# Side-chain changes in a nanobody against the ribonuclease P protein

The target is the protein component of ribonuclease P from Gammaproteobacteria.

Target sequence: MTASNPSQALLRRTAGFPRLKRLTKAKDFGRVFANPTRSSDRYFTALSHPNTGNTARLGLTVSRRIARNAVDRNRLKRLVREVFRCQQDLPLLDFVVLANKAAPAAENRVLRDSLQRHFDILVARMD

Starting nanobody, numbered sequentially along the chain: EVQLVESGGGVVQPGGSLRLSCVASRIFSGIGVMAWYRQTPGNQRDWLATIISDDLTFYADSVKGRFTVSRDNAKNTVYLQMNSLRPEDTALYYCRDYRGNYWGQGTLVTVSS

Predicted starting complex, target first:
């Protein structure tokens, strides 16, 4: 009798960007804002701070000042979540990603490259 | 190149109010994501509030409900409205721009009888 079937383990996984990997509490955002490790370019500002949980988490927001219509804000949010979700073996960090002025007009490929570089830098600077 | 100048500090009685200003000089863009901190002698700077937009603000528990951060993008200015001030709010208050780790020189707030 098999207790841990790989197919059954996959069925227990949460889909997409689960709530446990989302940074939602104001206190947790505050810890990142208070003393962040930072990486920034013209597309994004990415901040990080160690957490005491069991997984990396992402807090993300795109203000109306950066992208006035909801379609553009949702596009940027989706790209950030996609790149975060694809990271392998992230350390126990809380990340906050903020869009900058140049992001809405940029191609998706450019934005993904920028985000990948920011995650790489923040992980490297954790030491 | 960014320069940040805080102002509006002064002496106020407990229970009083004060509004701080932080003016940013930026050659090519408006203010970014801005924060307020304060510092007492011999201690690290304490984070108080961060403003991303008028609709998106974050506060430390110690000041939630008493302090309000706001911005005027046309003037490149961030404000900290401080109400119900207490003696423990006495500190040097700084603003910060997260895009380049820029800090201002600070403005002193003294709350005493």
């Amino acid at each position: 009798m098999t207790a841990s079937n790989p197919s059954q383990a996959l069925l227990r996984r949460t889909a997409g960007f689960p709530r446990l990997k989302r940074l939602t509490k104001a206190k947790d955002f505050g810890r990142v804002f208070a003393n962040p490790t930072r990486s920034s370019d013209r597309y994004f500002t990415a901040l990080s701070h160690p957490n005491t949980g069991n997984t990396a988490r992402l807090g993300l927001t795109v203000s109306r000042r950066i992208a006035r219509n909801a379609v553009d804000r949702n596009r940027l949010k989706r790209l950030v979540r996609e790149v975060f979700r694809c990271q392998q073996d992230l350390p126990l960090l809380d990340f906050v990603v903020l869009a900058n002025k140049a992001a809405p007009a940029a191609e998706n490929r450019v934005l993904r490259d920028s985000l990948q570089r920011h995650f790489d830098i923040l992980v490297a600077r954790m030491d | 190149e960014v320069q940040l100048v805080e102002s509006g500090g002064g002496v106020v009685q407990p229970g009083g109010s004060l509004r701080l200003s932080c003016v940013a000089s930026r050659i090519f863009s408006g203010i970014g994501v801005m924060a307020w901190y304060r510092q007492t002698p011999g201690n690290q700077r304490d984070w108080l509030a961060t403003i991303i937009s008028d609709d998106l603000t974050f506060y430390a528990d110690s000041v939630k409900g008493r302090f309000t951060v706001s911005r005027d993008n046309a003037k490149n200015t961030v404000y900290l409205q401080m109400n119900s001030l207490r003696p423990e709010d006495t500190a040097l208050y700084y603003c910060r721009d997260y895009r380049g780790n820029y800090w201002g020189q600070g403005t002193l707030v003294t709350v005493s009888s």

All structures and binding effects described here were computed, and none was measured.

## CDR2 and the target surface around Phe33

The first candidate was F58Y, in CDR2, where the binder's Phe58 rested against Phe29 and Phe33 of a target helix. The variant was predicted to engage the target much more strongly than the starting design, and it became the parent. Tyr58 kept both aromatic partners and also reached the target's Ala26, so the hydroxyl probably extended an already suitable ring along the helix. Elsewhere, the backbone of binder Ile31 gained a hydrogen bond to target Arg65, while binder Ile52 lost contact with target Leu98.

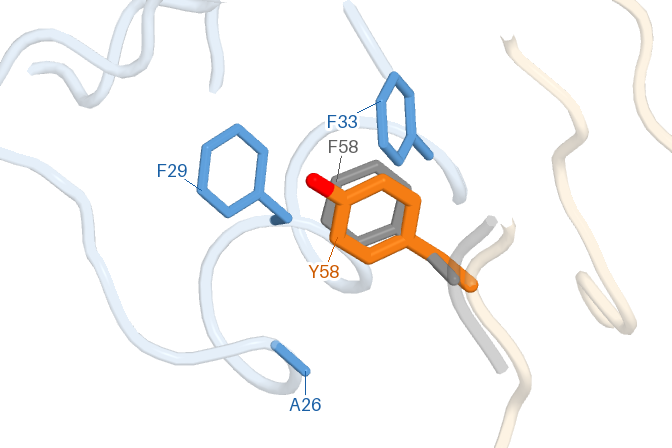
F58Y beside target Ala26, Phe29 and Phe33, with the old side chain gray, the new one orange and target residues blue. In every panel, a dashed line is a polar contact in that particular model; the text follows the consensus of the predictions, so the two can differ.

Next, I31F/Y98N replaced Ile31 in CDR1, with its backbone bond to Arg65, and Tyr98 in CDR3. That tyrosine hydrogen-bonded to the backbone of target Phe33 and lay against Phe33, Pro36 and Leu47. Predicted affinity declined sharply, and the parent was kept. The variant had no reliable bound arrangement. Asparagine is probably too short to do the tyrosine's job, though Phe31 may also have been a problem.

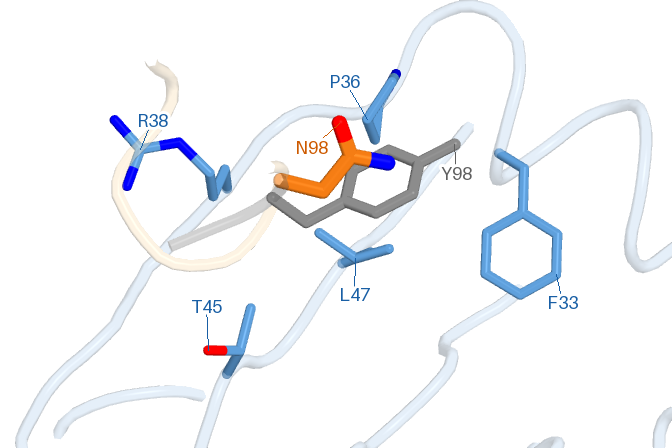
Y98N overlaid on the parent's pose, near target Phe33, Pro36, Arg38 and Leu47.

I52Y/Y98M changed the same tyrosine along with CDR2's Ile52, which touched target Thr61. The modelled hold on the target loosened greatly, and no dependable pose emerged. Methionine is hydrophobic but lacks both a ring and a hydroxyl, while tyrosine may have been too bulky at position 52. Their effects could not be separated.

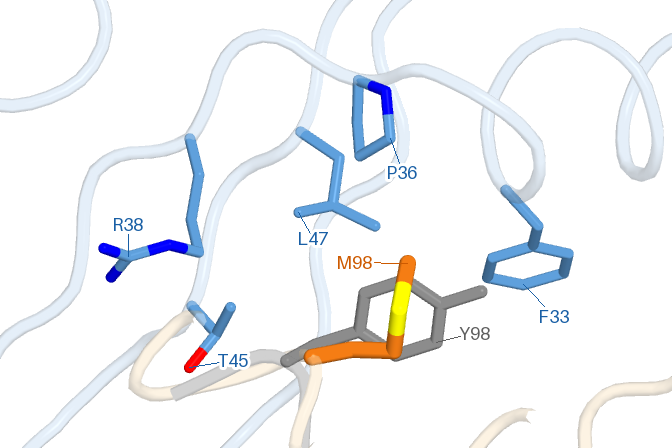
Y98M overlaid on the parent's pose, near target Phe33, Pro36, Arg38 and Leu47.

S53D altered a CDR2 serine that only grazed Ser63 in a target loop. The complex was computed to be less stable, so the substitution was dropped. Asp53 nevertheless hydrogen-bonded to Ser63, formed a salt bridge with Arg65 and nestled against both, while binder Tyr58 lost touch with Ala26. These contacts do not readily explain the decline, although the cost of stripping water from a carboxylate may have outweighed its new bonds.

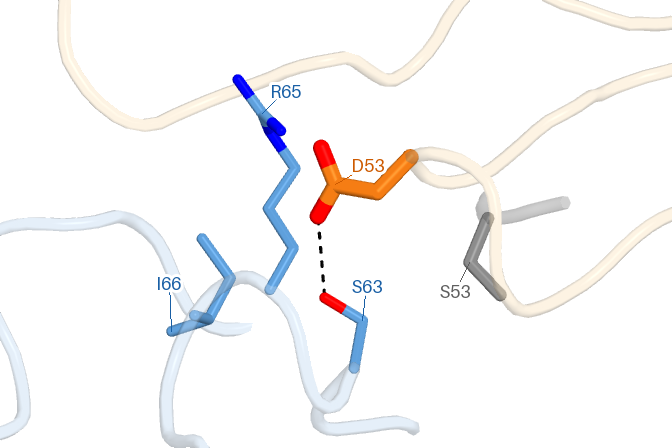
S53D beside target Ser63, Arg65 and Ile66.

Y58R exchanged the binder ring that covered the target's Ala26, Phe29 and Phe33. It was predicted to be a far weaker binder than the parent and could not be placed reliably on the target. Since both phenylalanine and tyrosine had fitted here, this nonpolar patch likely suits an aromatic ring better than a flexible, charged chain.

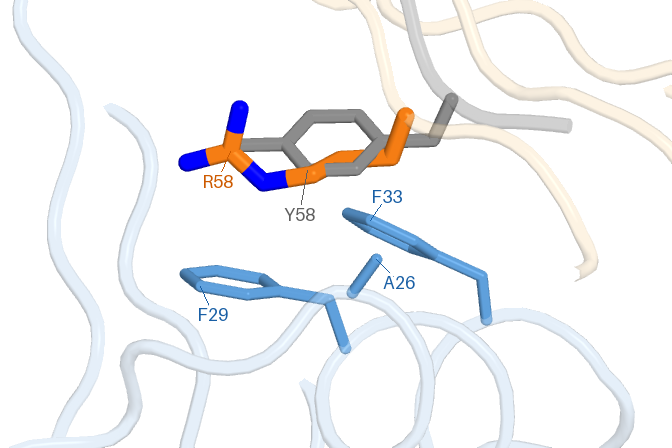
Y58R beside target Ala26, Phe29 and Phe33.

I52R changed the binder's isoleucine against Thr61 on its own. The variant was modelled as engaging the target much less strongly, with no trustworthy pose. Position 52 sits near the target's Phe33 and Leu98, where a long, charged side chain would probably be hard to accommodate. A preference for something compact and nonpolar would also fit the earlier candidate containing Tyr52.

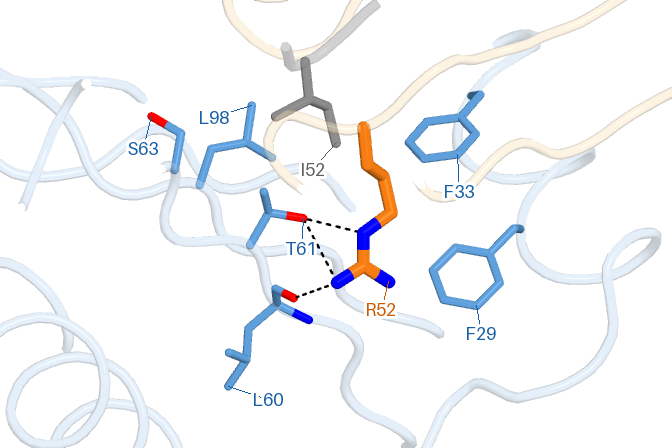
I52R among target Phe29, Phe33, Thr61, Ser63 and Leu98.

## CDR3 and CDR2 at the target's helix and strands

Y98V/N101Y paired two CDR3 substitutions. The binder's Tyr98 bonded to the Phe33 backbone and contacted Phe33, Pro36 and Leu47, whereas its Asn101 just brushed target Arg38. Computed affinity fell steeply, and the binding orientation was uncertain. Valine presumably could not span the space the ring had occupied, but the effect of Tyr101 alone remained unknown.

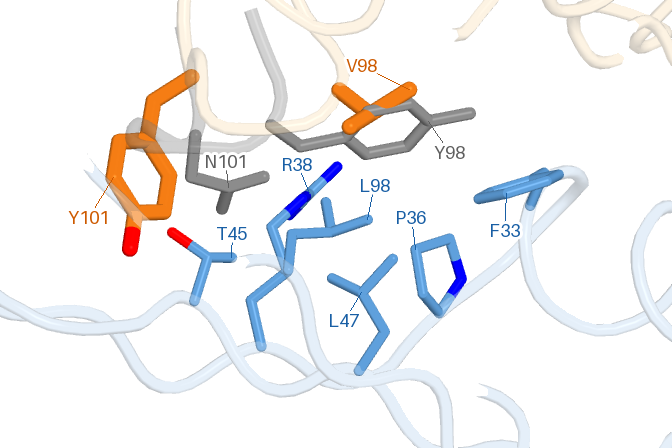
Y98V/N101Y near target Phe33, Pro36, Arg38, Thr45 and Leu47.

Y98L replaced that same tyrosine, between Phe33, Pro36 and Leu47, with nothing else changed. The predicted grip loosened drastically, again without a convincing complex. This showed that losing Tyr98 was enough for a large predicted drop. Hydrophobicity alone seemed insufficient, as leucine offers neither the flat face nor the hydrogen bond.

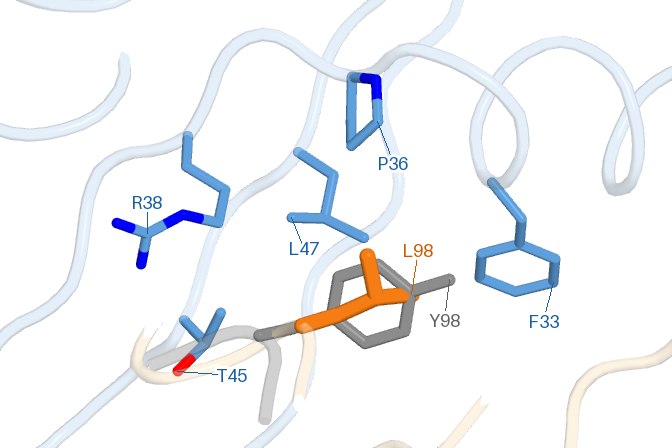
Y98L near target Phe33, Pro36, Arg38 and Leu47.

T50E substituted a small CDR2 residue that pressed against target Phe33. The modelled complex was far less stable, and its geometry could not be trusted. Glutamate would put a longer, charged group against the aromatic ring, probably with no partner to offset its burial. The target is rich in basic residues, but that seemed no help at this nonpolar spot.

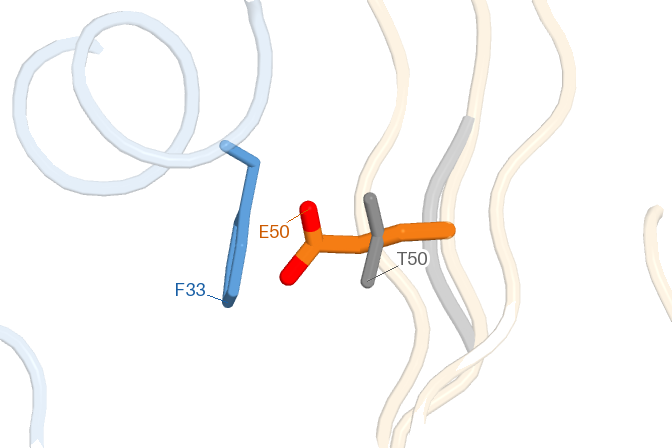
T50E overlaid on the parent's pose, beside target Phe33.

Y58M/Y98N replaced both binder tyrosines flanking Phe33, one reaching toward Ala26 and Phe29 and the other toward Pro36 and Leu47. The variant was expected to be a much weaker binder and gave no credible pose. Removing aromatic cover from both sides of Phe33 was a plausible cause, though methionine at position 58 could not be judged separately.

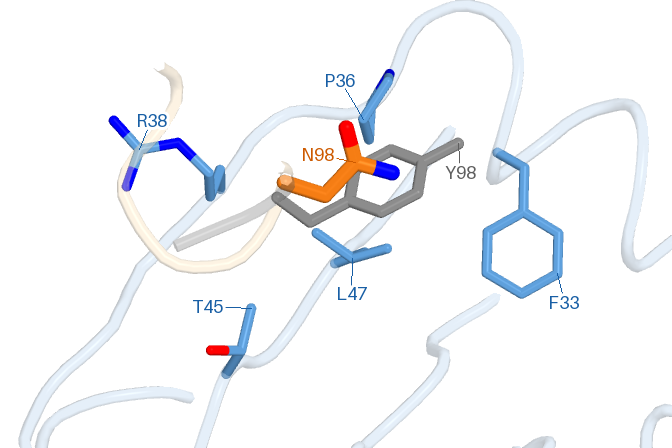
Y98N, from Y58M/Y98N, overlaid on the parent's pose near target Phe33, Pro36 and Leu47.

Y98F removed only the hydroxyl from the binder tyrosine that bonded to the Phe33 backbone. The variant was predicted to engage the target far less strongly, so the F58Y design remained the parent. Phe98 still contacted Phe33, Pro36 and Leu47, and its backbone bonded to Arg38, but the hydrogen bond to Phe33 was gone. The binder's framework Tyr37 also lost its bond to the backbone of target Ala34, and its Arg96 moved away from the like-charged Arg38. Because the ring contacts survived, the hydroxyl appeared essential, perhaps as an anchor at the end of the helix.

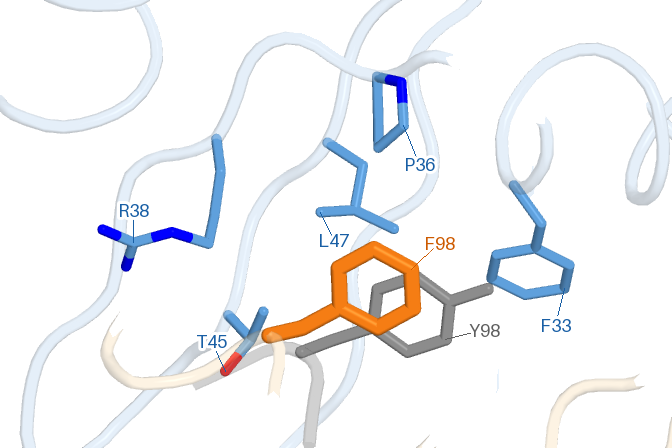
Y98F near target Phe33, Pro36, Arg38 and Leu47.

## The CDR loops near Arg38, Thr61 and Arg65

G30D/R99V changed the binder's Gly30 in CDR1, which had no consistent target contact, and Arg99 in CDR3, whose backbone hydrogen-bonded to target Arg38. Predicted affinity improved greatly, and this became the new parent. Asp30 lightly touched the target's Arg65, Ile66 and Lys101, and Val99 kept the backbone bond. On the binder, Ile52 regained target Leu98, Asn101 settled against Arg38, Ile31 lost its bond to Arg65, and Arg96 no longer sat close to Arg38. Adding a negative charge and removing a positive one plausibly suited these basic surroundings, but neither substitution could be credited alone.

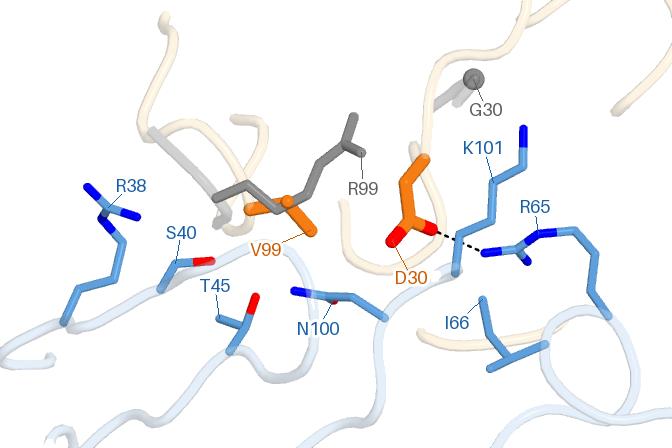
G30D/R99V with target Arg38, Ser40, Arg65, Ile66 and Lys101.

G32I added a side chain to a CDR1 glycine that made only glancing contact with Arg65. The computed hold was essentially unchanged, and the parent stayed. Ile32 skimmed the target's Ile66, Ala99 and Asn100, while binder Asp54 gained a hydrogen bond to the backbone of target Arg64. There seemed to be room for the bulk, but too little close contact to benefit from it.

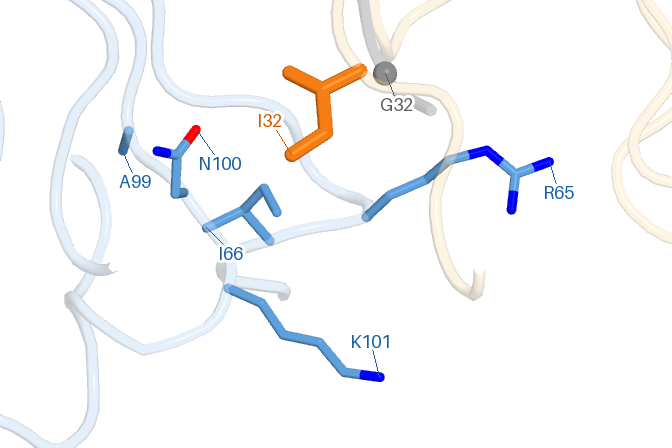
G32I near target Arg65, Ile66, Ala99, Asn100 and Lys101.

L56S shortened a CDR2 leucine that leaned on target Thr61. The complex was predicted to be more stable, and the substitution was carried forward. Ser56 made no persistent contact with the target, so direct interactions did not explain the gain. A small polar residue may simply have suited this edge better, or let the loop settle more comfortably.

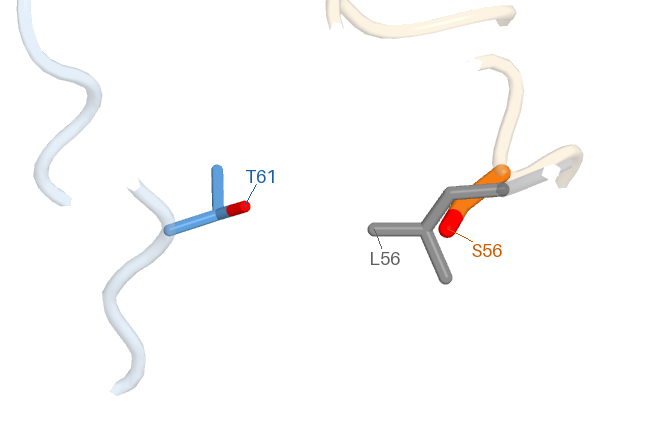
L56S beside target Thr61.

V99A trimmed the binder's Val99, whose backbone now hydrogen-bonded to both Arg38 and Ser40 on a target strand. It was modelled as an about equally effective binder and was not adopted. Ala99 kept the bond to Arg38 but not to Ser40. This position probably worked mainly through its backbone, since arginine, valine and alanine all preserved the Arg38 bond.

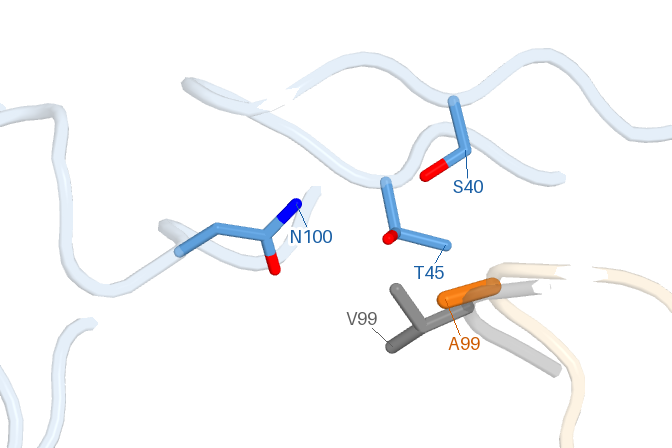
V99A near target Ser40, Thr45 and Asn100.

R96K/Y98N changed the binder's Arg96, which lightly touched Pro36, and Tyr98, which in this parent contacted Phe33 and Pro36 and hydrogen-bonded to the Phe33 backbone and, through its own backbone, to Arg38. The variant was predicted to engage the target much less strongly and was set aside. Lys96 had no lasting contact, and Asn98 kept only the bond to Arg38. New contacts from binder Val33 to Phe33 and from the Ser53 backbone to Ser63 did not compensate. Given the single substitutions at position 98, losing the tyrosine was the likelier cause.

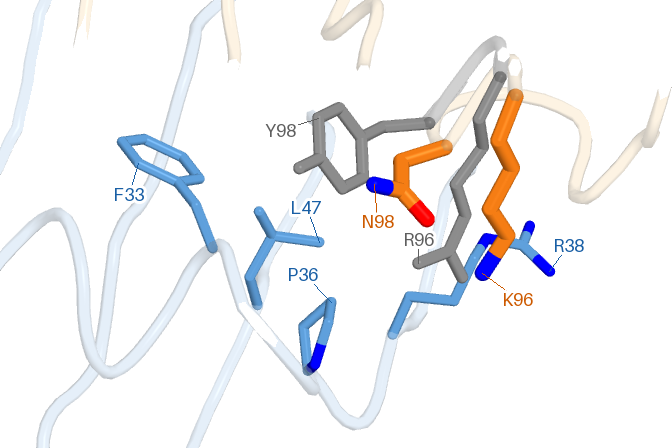
R96K/Y98N near target Phe33, Pro36, Arg38 and Leu47.

## The interface as a whole

The best design was G30D/L56S/F58Y/R99V. It was predicted to bind far better than the starting nanobody, and its interface was modelled with confidence.

Final sequence: EVQLVESGGGVVQPGGSLRLSCVASRIFSDIGVMAWYRQTPGNQRDWLATIISDDSTYYADSVKGRFTVSRDNAKNTVYLQMNSLRPEDTALYYCRDYVGNYWGQGTLVTVSS

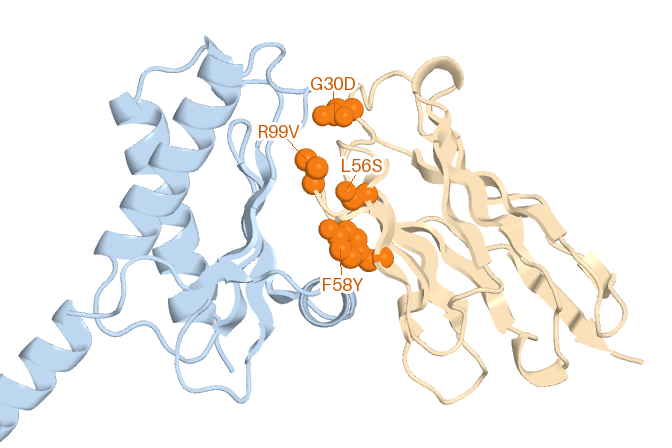
The final complex, with the target pale blue, the binder pale orange and the side chains that differ from the start as orange spheres.

The predictions favored a close, uncharged enclosure around the target's Phe33. On the binder, that meant tyrosine at 58 to cover Ala26, Phe29 and Phe33, and tyrosine at 98 to supply both a ring and a bond to the Phe33 backbone. Compact Thr50 and Ile52 filled in beside them. Framework Tyr37 and Trp47 also gripped the helix, and Val33 met target Leu98, although these were never varied.

Around that core, the predictions favored keeping the CDR3 backbone bonded to Arg38 and Ser40, with valine or alanine serving at 99, and a small polar residue at 56. Binder Asp54 bonded to Thr61 and Asp55 paired with Arg65 in the final model, and Asp30 together with the loss of Arg99 suited the basic target. The things to avoid were any of the tested replacements for Tyr98, charged side chains at 50, 52 or 58, and aspartate at 53, where even a new salt bridge came with weaker predicted binding.